The target is a bacterial protein annotated as containing an antitoxin Xre/MbcA/ParS-like toxin-binding domain, and the sequence used here may be just one domain of it. The site is largely helical, with a nonpolar patch bordered by polar residues and arginines. The binder is a 71-residue minibinder that meets it with two helices.

Target sequence: MTALDLYAQPAALPASDAARIGRLLGLKEDKALDDVTLADQVSRGLNPTSAAALGQVIGMPSVLGKLIPEATLRRARTSRKPLSREMSERLYEVSRVVDAVSRTYHGDTAAIVRFLNRPHQLLGGRTPLAMAQSSSAGADAVINLVRRADAGFAV

Starting binder: DEEYEMIMNNYREKYEYLVEYRAELRQALAEARANGASEEEIEDIEEDLEQVEELMEDTLEQRRKFLAKNQ

Modelled complex:
């Protein structure tokens, strides 16, 4: 079962943001994961496997050279050291957006990838992925955009 | 079309990345064992290797499901 399969099964989808984001980042489920422990792990640095886990959803071309320089990721892999705080925070912010988009599209990989990579006028012509990796405010803008699109069809 | 090719390319790129990562971890494991590394260090490498192999299996599963949808 992949992380995206959970988003297609709303009864099985964890209600906790930290639990869902932890799964997207490939963090072990055998530990109680809440907002504080997730923040601590991000601050200390994520395992390089988290980049691969996120690449499962957004594609490795979207990770390599965009979220994390390829040489930096390779050095972290070979030394088996955590990613820097900065890169771990970048993965975390993108995973927040991926969680929101995946919930909206019920784990539909094609729809999620399409949304993340399509330039959007309300994002100043930037893609949701580029906005998410730029800052926490950028990630918030994308999350709000997704929420408005859902609510707009109700209005 | 462009979206189909992008998605298939994403599966291929992820899988190729993971194959390389698995090879690195297998080498690290062999070296740790040959050098008499602690049980804890060996278990840490084995856990990373298991996670990478799980991601490889997940990638193949996602690709299979995507191909089935596209008739």
């Amino acid at each position: 079962m992949t992380a995206l399969d959970l988003y297609a099964q709303p009864a099985a989808l964890p209600a906790s943001d930290a639990a869902r984001i932890g799964r997207l980042l490939g963090l072990k489920e055998d530990k109680a994961l809440d907002d504080v422990t997730l923040a601590d792990q991000v601050s200390r640095g994520l395992n390089p496997t988290s980049a691969a886990a996120l690449g499962q959803v957004i594609g490795m071309p979207s990770v390599l050279g965009k979220l994390i320089p390829e040489a930096t990721l390779r050095r972290a892999r070979t030394s088996r050291k955590p990613l820097s705080r900065e890169m771990s925070e970048r993965l975390y912010e993108v995973s927040r957006v991926v969680d929101a988009v995946s919930r909206t599209y019920h784990g539909d990989t094609a729809a999620i990838v399409r949304f993340l990579n399509r330039p959007h006028q309300l994002l100043g012509g930037r893609t949701p992925l580029a906005m998410a990796q730029s800052s926490s405010a950028g990630a918030d803008a994308v999350i709000n955009l997704v929420r408005r699109a859902d609510a707009g069809f109700a209005v | 079309d462009e979206e189909y090719e992008m998605i298939m390319n994403n599966y291929r790129e992820k899988y190729e990345y993971l194959v390389e990562y698995r090879a690195e971890l297998r080498q690290a494991l062999a070296e740790a064992r040959a050098n008499g590394a602690s049980e804890e260090e060996i278990e840490d490498i084995e856990e990373d290797l298991e996670q990478v192999e799980e991601l490889m299996e997940d990638t193949l599963e996602q690709r299979r499901k995507f191909l089935a949808k596209n008739q």

All the structures and binding outcomes described here come from computation, and none has been measured. Each mutant is made from and compared with the parent sequence, meaning the best design up to that point.

What follows from E to W at position 24? In the binder's first helix, E24 forms salt bridges with the target's R74 and R77.

Prediction: The modelled interaction gets much weaker, and the parent sequence is kept. The mutant has no reliable placement on the target, so its contacts are unknown. Tryptophan probably suffers from being bulky and having no negative charge to offer the arginines.

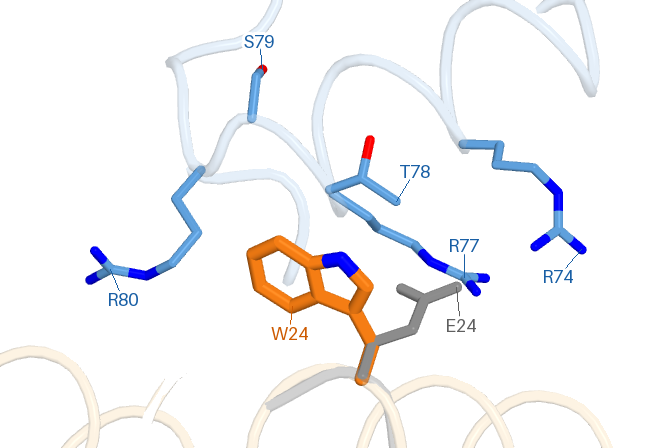
E to W at position 24, overlaid on the parent's pose near target R74 and R77, with the old side chain gray, the new one orange and target residues blue. Only one of the repeated predictions is pictured each time, with dashes for its possible hydrogen bonds; some don't hold up in repeat predictions, and the text doesn't count them.

How does E to A at position 57 fare? This glutamate in the binder's second helix has no lasting contact with the target.

Prediction: The mutation is predicted to be neutral and is not carried forward. Alanine does not engage the target either, which suggests that this side chain contributes little to the interface.

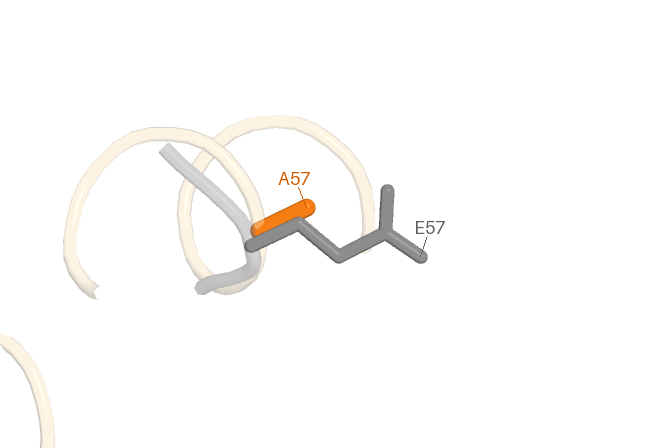
E to A at position 57, with no target residue near enough to draw.

What does Y to M at position 17 do? The binder's Y17, in the first helix, rests against target A52, M60, L64, L73 and R77, and hydrogen bonds to R77.

Prediction: This mutation is computed to be highly unfavorable and is dropped. No trustworthy bound arrangement emerges. Methionine is nonpolar, but its thin, flexible chain may be unable to cover this patch as a flat aromatic ring does.

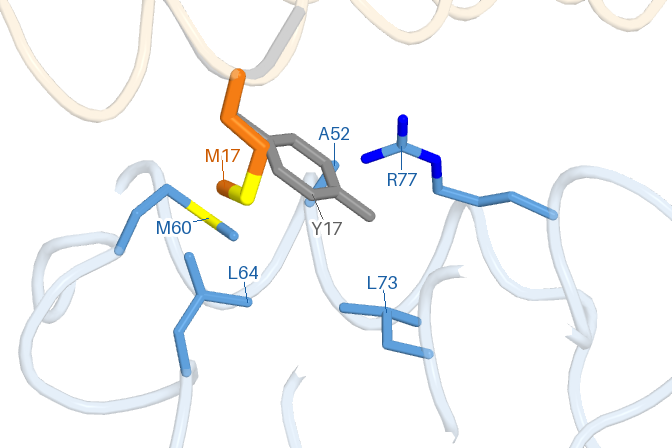
Y to M at position 17, overlaid on the parent's pose among target A52, M60, L64, L73 and R77.

And Y to I at position 17? The same binder tyrosine is replaced, with its contacts to the target's nonpolar patch and R77.

Prediction: Isoleucine is predicted to diminish binding sharply, so tyrosine stays. The complex is too uncertain to show new contacts. A short, branched side chain plausibly lacks the reach to span the surface from target M60 to R77.

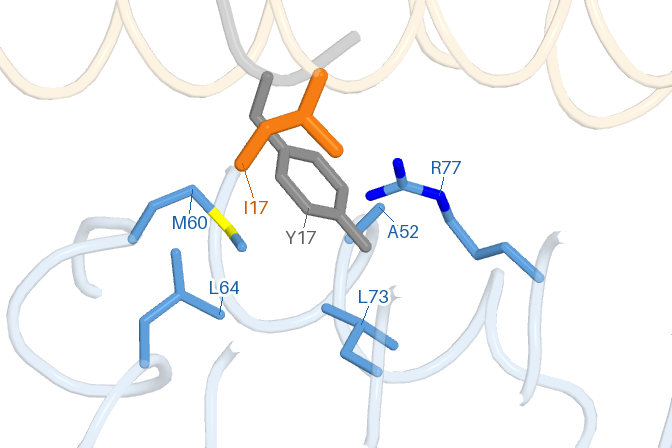
Y to I at position 17, with target A52, M60, L64, L73 and R77.

What is the effect of K to Q at position 65? Late in the second helix, binder K65 makes a salt bridge with target D5.

Prediction: The modelled interaction is essentially unchanged, and the parent sequence stands. Glutamine only grazes D5, while the binder's E61 no longer sits near that like-charged residue. Losing an attraction may be offset by losing a repulsion, or the salt bridge may simply matter little.

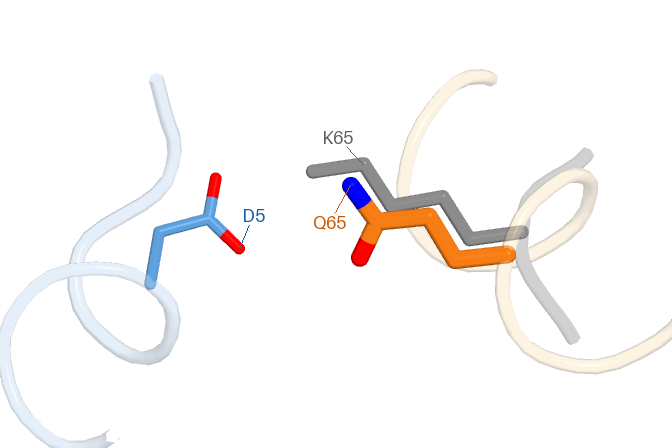
K to Q at position 65, beside target D5.

What happens with E to W at position 20? Binder E20, in the first helix, pairs its charge with target R74 and R77.

Prediction: The mutation is predicted to be strongly deleterious and is discarded. The mutant cannot be positioned with confidence. As at binder position 24, a helical turn away, the likely cause is that a large neutral ring replaces a carboxylate suited to the arginines.

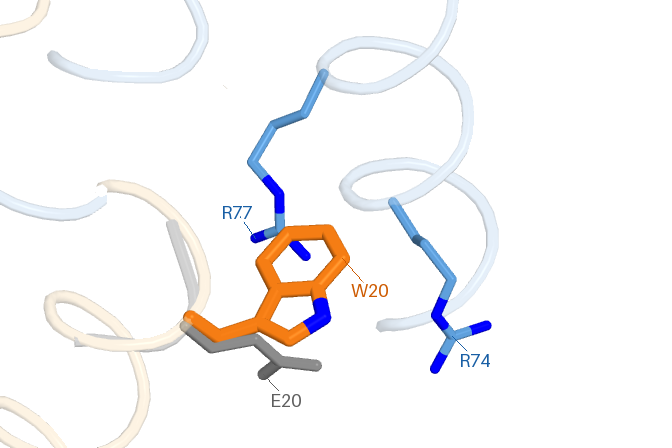
E to W at position 20, with target R74 and R77.

How does the design respond to Y to Q at position 21? This tyrosine in the binder's first helix lies against target T49 and R77.

Prediction: Glutamine is computed to be very unfavorable, leaving the parent sequence in place. Its contacts cannot be assigned reliably. An aromatic face can pack along an arginine side chain, and a smaller, polar amide is probably a poor substitute.

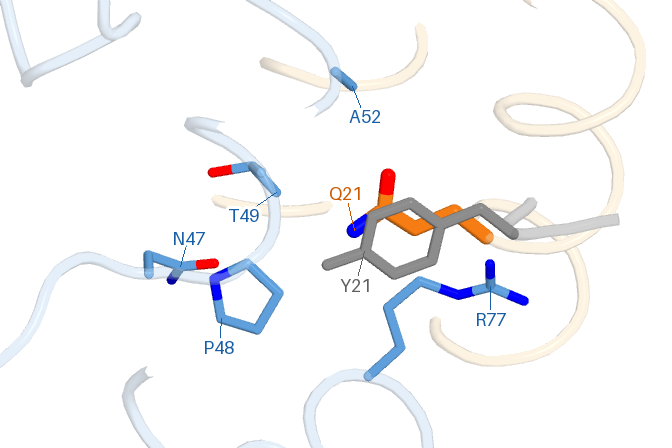
Y to Q at position 21, near target T49, A52 and R77.

What comes of D to G at position 48? In the second helix, binder D48 hydrogen bonds to target N47.

Prediction: The modelled interaction gets weaker, so aspartate is retained. The mutant settles into no dependable binding geometry. Glycine has no side chain to make the hydrogen bond and also tends to destabilize helices, and either effect could be responsible.

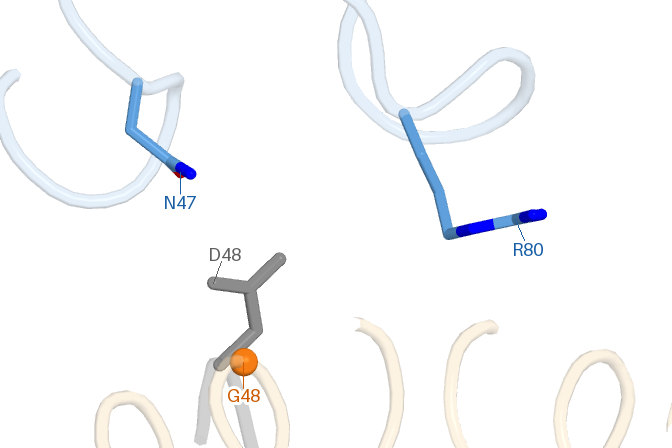
D to G at position 48, with target N47 and R80.

What about Y to L at position 17? In the parent sequence, this tyrosine contacts target A52, M60, L64, L73 and R77.

Prediction: Leucine is predicted to diminish binding greatly and is not adopted. There is no credible complex to inspect. Since leucine suits helices well, the result suggests that nonpolar character and helix preference cannot make up for tyrosine's size and shape.

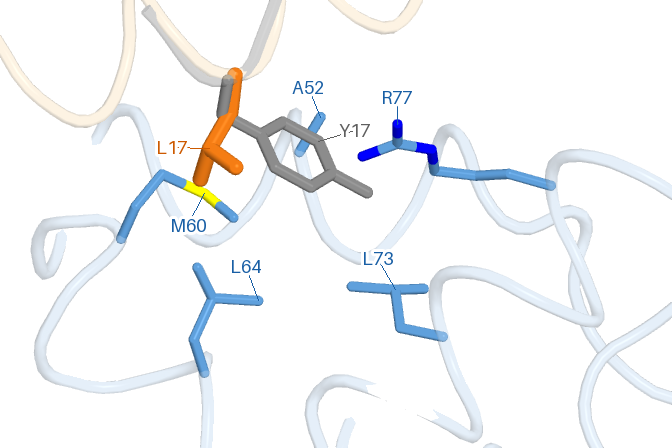
Y to L at position 17, overlaid on the parent's pose beside target A52, M60, L64, L73 and R77.

Where does D to N at position 58 lead? Binder D58, in the second helix, touches target T2.

Prediction: The mutation is predicted to be beneficial, and this mutant becomes the parent sequence. Asparagine still touches T2, while binder Y17 loses its hydrogen bond to target R77, so the contacts do not explain the gain. One possibility is that removing a negative charge helps near the target's N-terminal stretch, which includes D5.

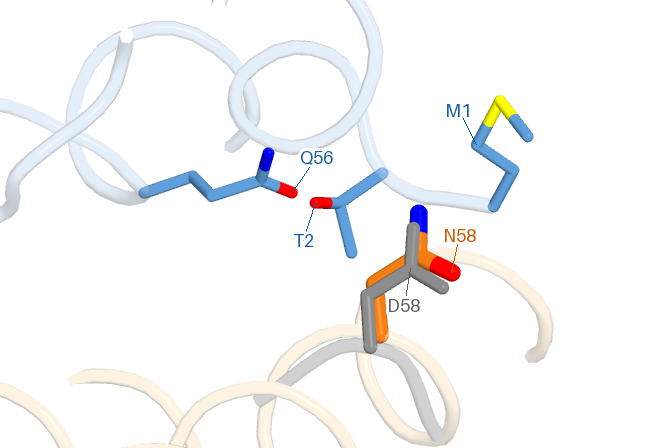
D to N at position 58, with target M1, T2 and Q56.

What results from Y to M at position 21? In the parent sequence, now carrying N58, this tyrosine still leans on target T49 and R77.

Prediction: The modelled interaction gets far weaker, and the mutation is set aside. How the mutant would sit is unresolved. With both polar glutamine and nonpolar methionine faring badly, the missing feature seems to be tyrosine's broad, rigid ring.

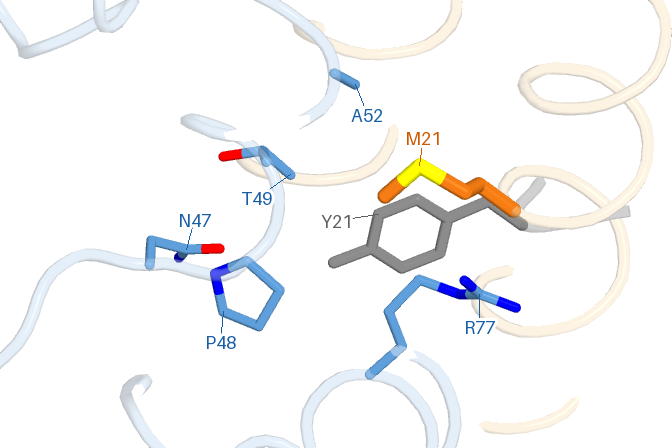
Y to M at position 21, near target T49, A52 and R77.

How does Y to E at position 17 turn out? Binder Y17 now packs against target A52, M60, L64, L73 and R77 without a hydrogen bond.

Prediction: Glutamate is predicted to be deleterious, so the parent sequence remains. It keeps contact with target M60 and forms a salt bridge with R77, but leaves the rest of the patch. Binder K14, Y21 and D48 gain contacts, whereas binder M6, I7 and N10 part from target V113, A110 and G59, respectively. The new charge pair apparently cannot repay the lost packing.

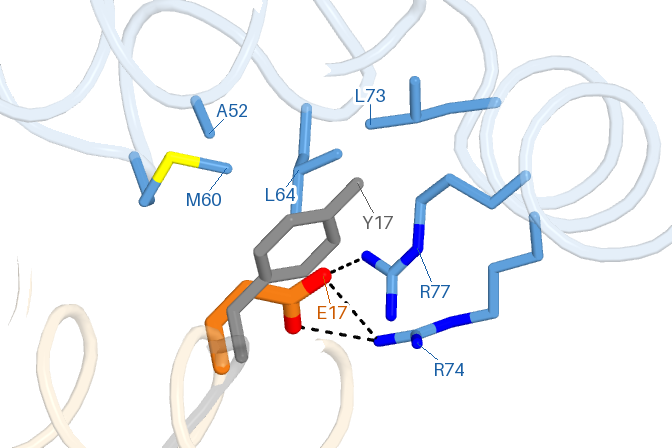
Y to E at position 17, among target M60, L64, L73, R74 and R77.

What changes with I to M at position 7? Near the start of the first helix, binder I7 sits against target A110.

Prediction: Methionine is predicted to boost binding and joins N58 in the parent sequence. It reaches target T109 and V113 as well as A110. Elsewhere, binder N58 gains a hydrogen bond to target Q56, and binder Q62 gains one to that residue's backbone. The longer, more flexible side chain probably fits along the target helix more fully.

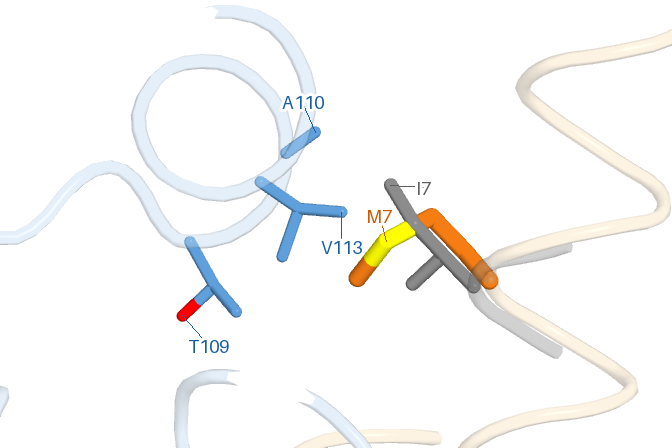
I to M at position 7, with target T109, A110 and V113.

What does K to T at position 14 bring? In the current parent sequence, this first-helix lysine lies across target G55, Q56 and M60.

Prediction: The modelled interaction gets much stronger, and T14 is carried forward with M7 and N58. Threonine packs against target M60 and hydrogen bonds to its backbone. Binder Y21 takes over contact with target A52 from binder Y17, and binder D48 gains contact with target T49 and a salt bridge to R80. Salt bridges from binder E41 to target R80 and from binder E47 to target K28 disappear. A short polar side chain may let the helix settle more snugly while securing the target's backbone.

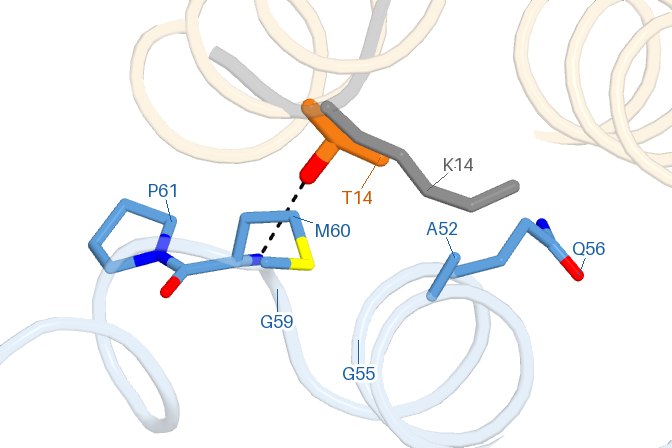
K to T at position 14, near target G55, Q56, G59, M60 and P61.

How does Q to S at position 51 compare? Binder Q51, in the second helix, hydrogen bonds to the backbone of target G26 and to target T49, against which it also packs.

Prediction: Serine is predicted to be neutral, and the parent sequence keeps glutamine. The serine hardly reaches T49, while the backbone of binder D44 gains a hydrogen bond to target R80. That may compensate, or glutamine's hydrogen bonds may be worth little more than those it could make with water.

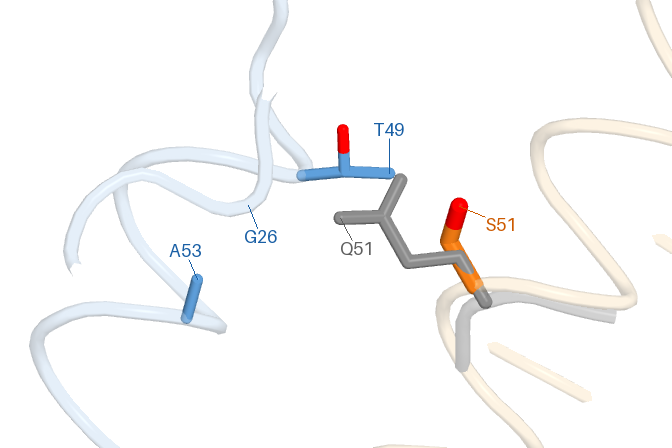
Q to S at position 51, with target G26, T49 and A53.

What follows from T to N at position 14? Binder T14 touches target M60 and hydrogen bonds to its backbone.

Prediction: The modelled interaction stays about the same, so threonine remains. Asparagine preserves the M60 contacts and adds a hydrogen bond to the backbone of target G55. Binder T59 and the backbone of binder L55 gain hydrogen bonds to target Q56, but binder Y21, N58 and F66 lose packing against target A52, Q56 and A110, respectively. These shifts may cancel, and either compact polar residue appears to suit the position.

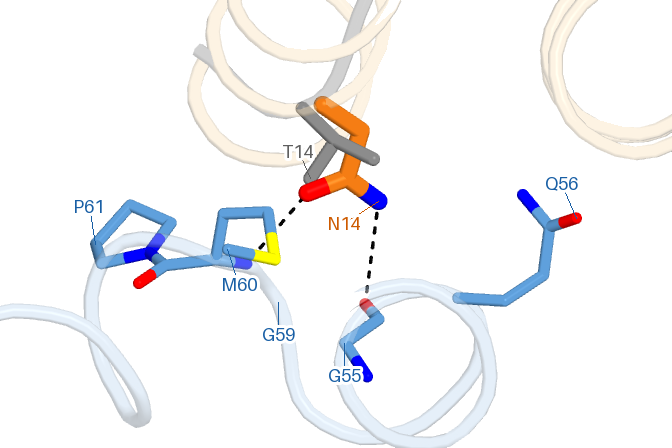
T to N at position 14, beside target G55, Q56, G59, M60 and P61.

The best design overall combines I to M at position 7, K to T at position 14 and D to N at position 58. Its modelled interaction is much stronger than that of the starting binder, and its interface is predicted with confidence.

Final binder: DEEYEMMMNNYRETYEYLVEYRAELRQALAEARANGASEEEIEDIEEDLEQVEELMENTLEQRRKFLAKNQ

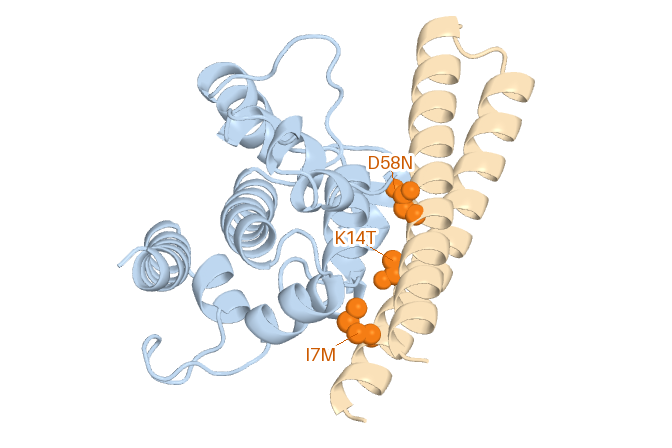
The whole final complex, with the target pale blue, the binder pale orange and the side chains that differ from the start as orange spheres.

For this target, the predictions favor a binder anchored by its first helix. They favor tyrosine at position 17, against target M60, L64, L73 and R77, and at position 21, against target T49, A52 and R77. Alongside, they favor glutamate at binder positions 20 and 24 facing the target's arginines, although only tryptophan is tried in its place. Position 14 does best with a compact polar residue that can hydrogen bond to the backbone of target M60, and position 7 with a flexible nonpolar one that reaches target T109, A110 and V113.

On the binder's second helix, the predictions favor aspartate at position 48, near target N47 and R80, and a neutral amide over an acid at position 58. Positions 51, 57 and 65 tolerate the mutations tried, so not every hydrogen bond or salt bridge needs preserving. What the predictions disfavor is trading either tyrosine for a nonaromatic side chain, replacing the arginine-facing glutamates with bulky neutral rings, leaving a long lysine at position 14, or putting glycine at position 48.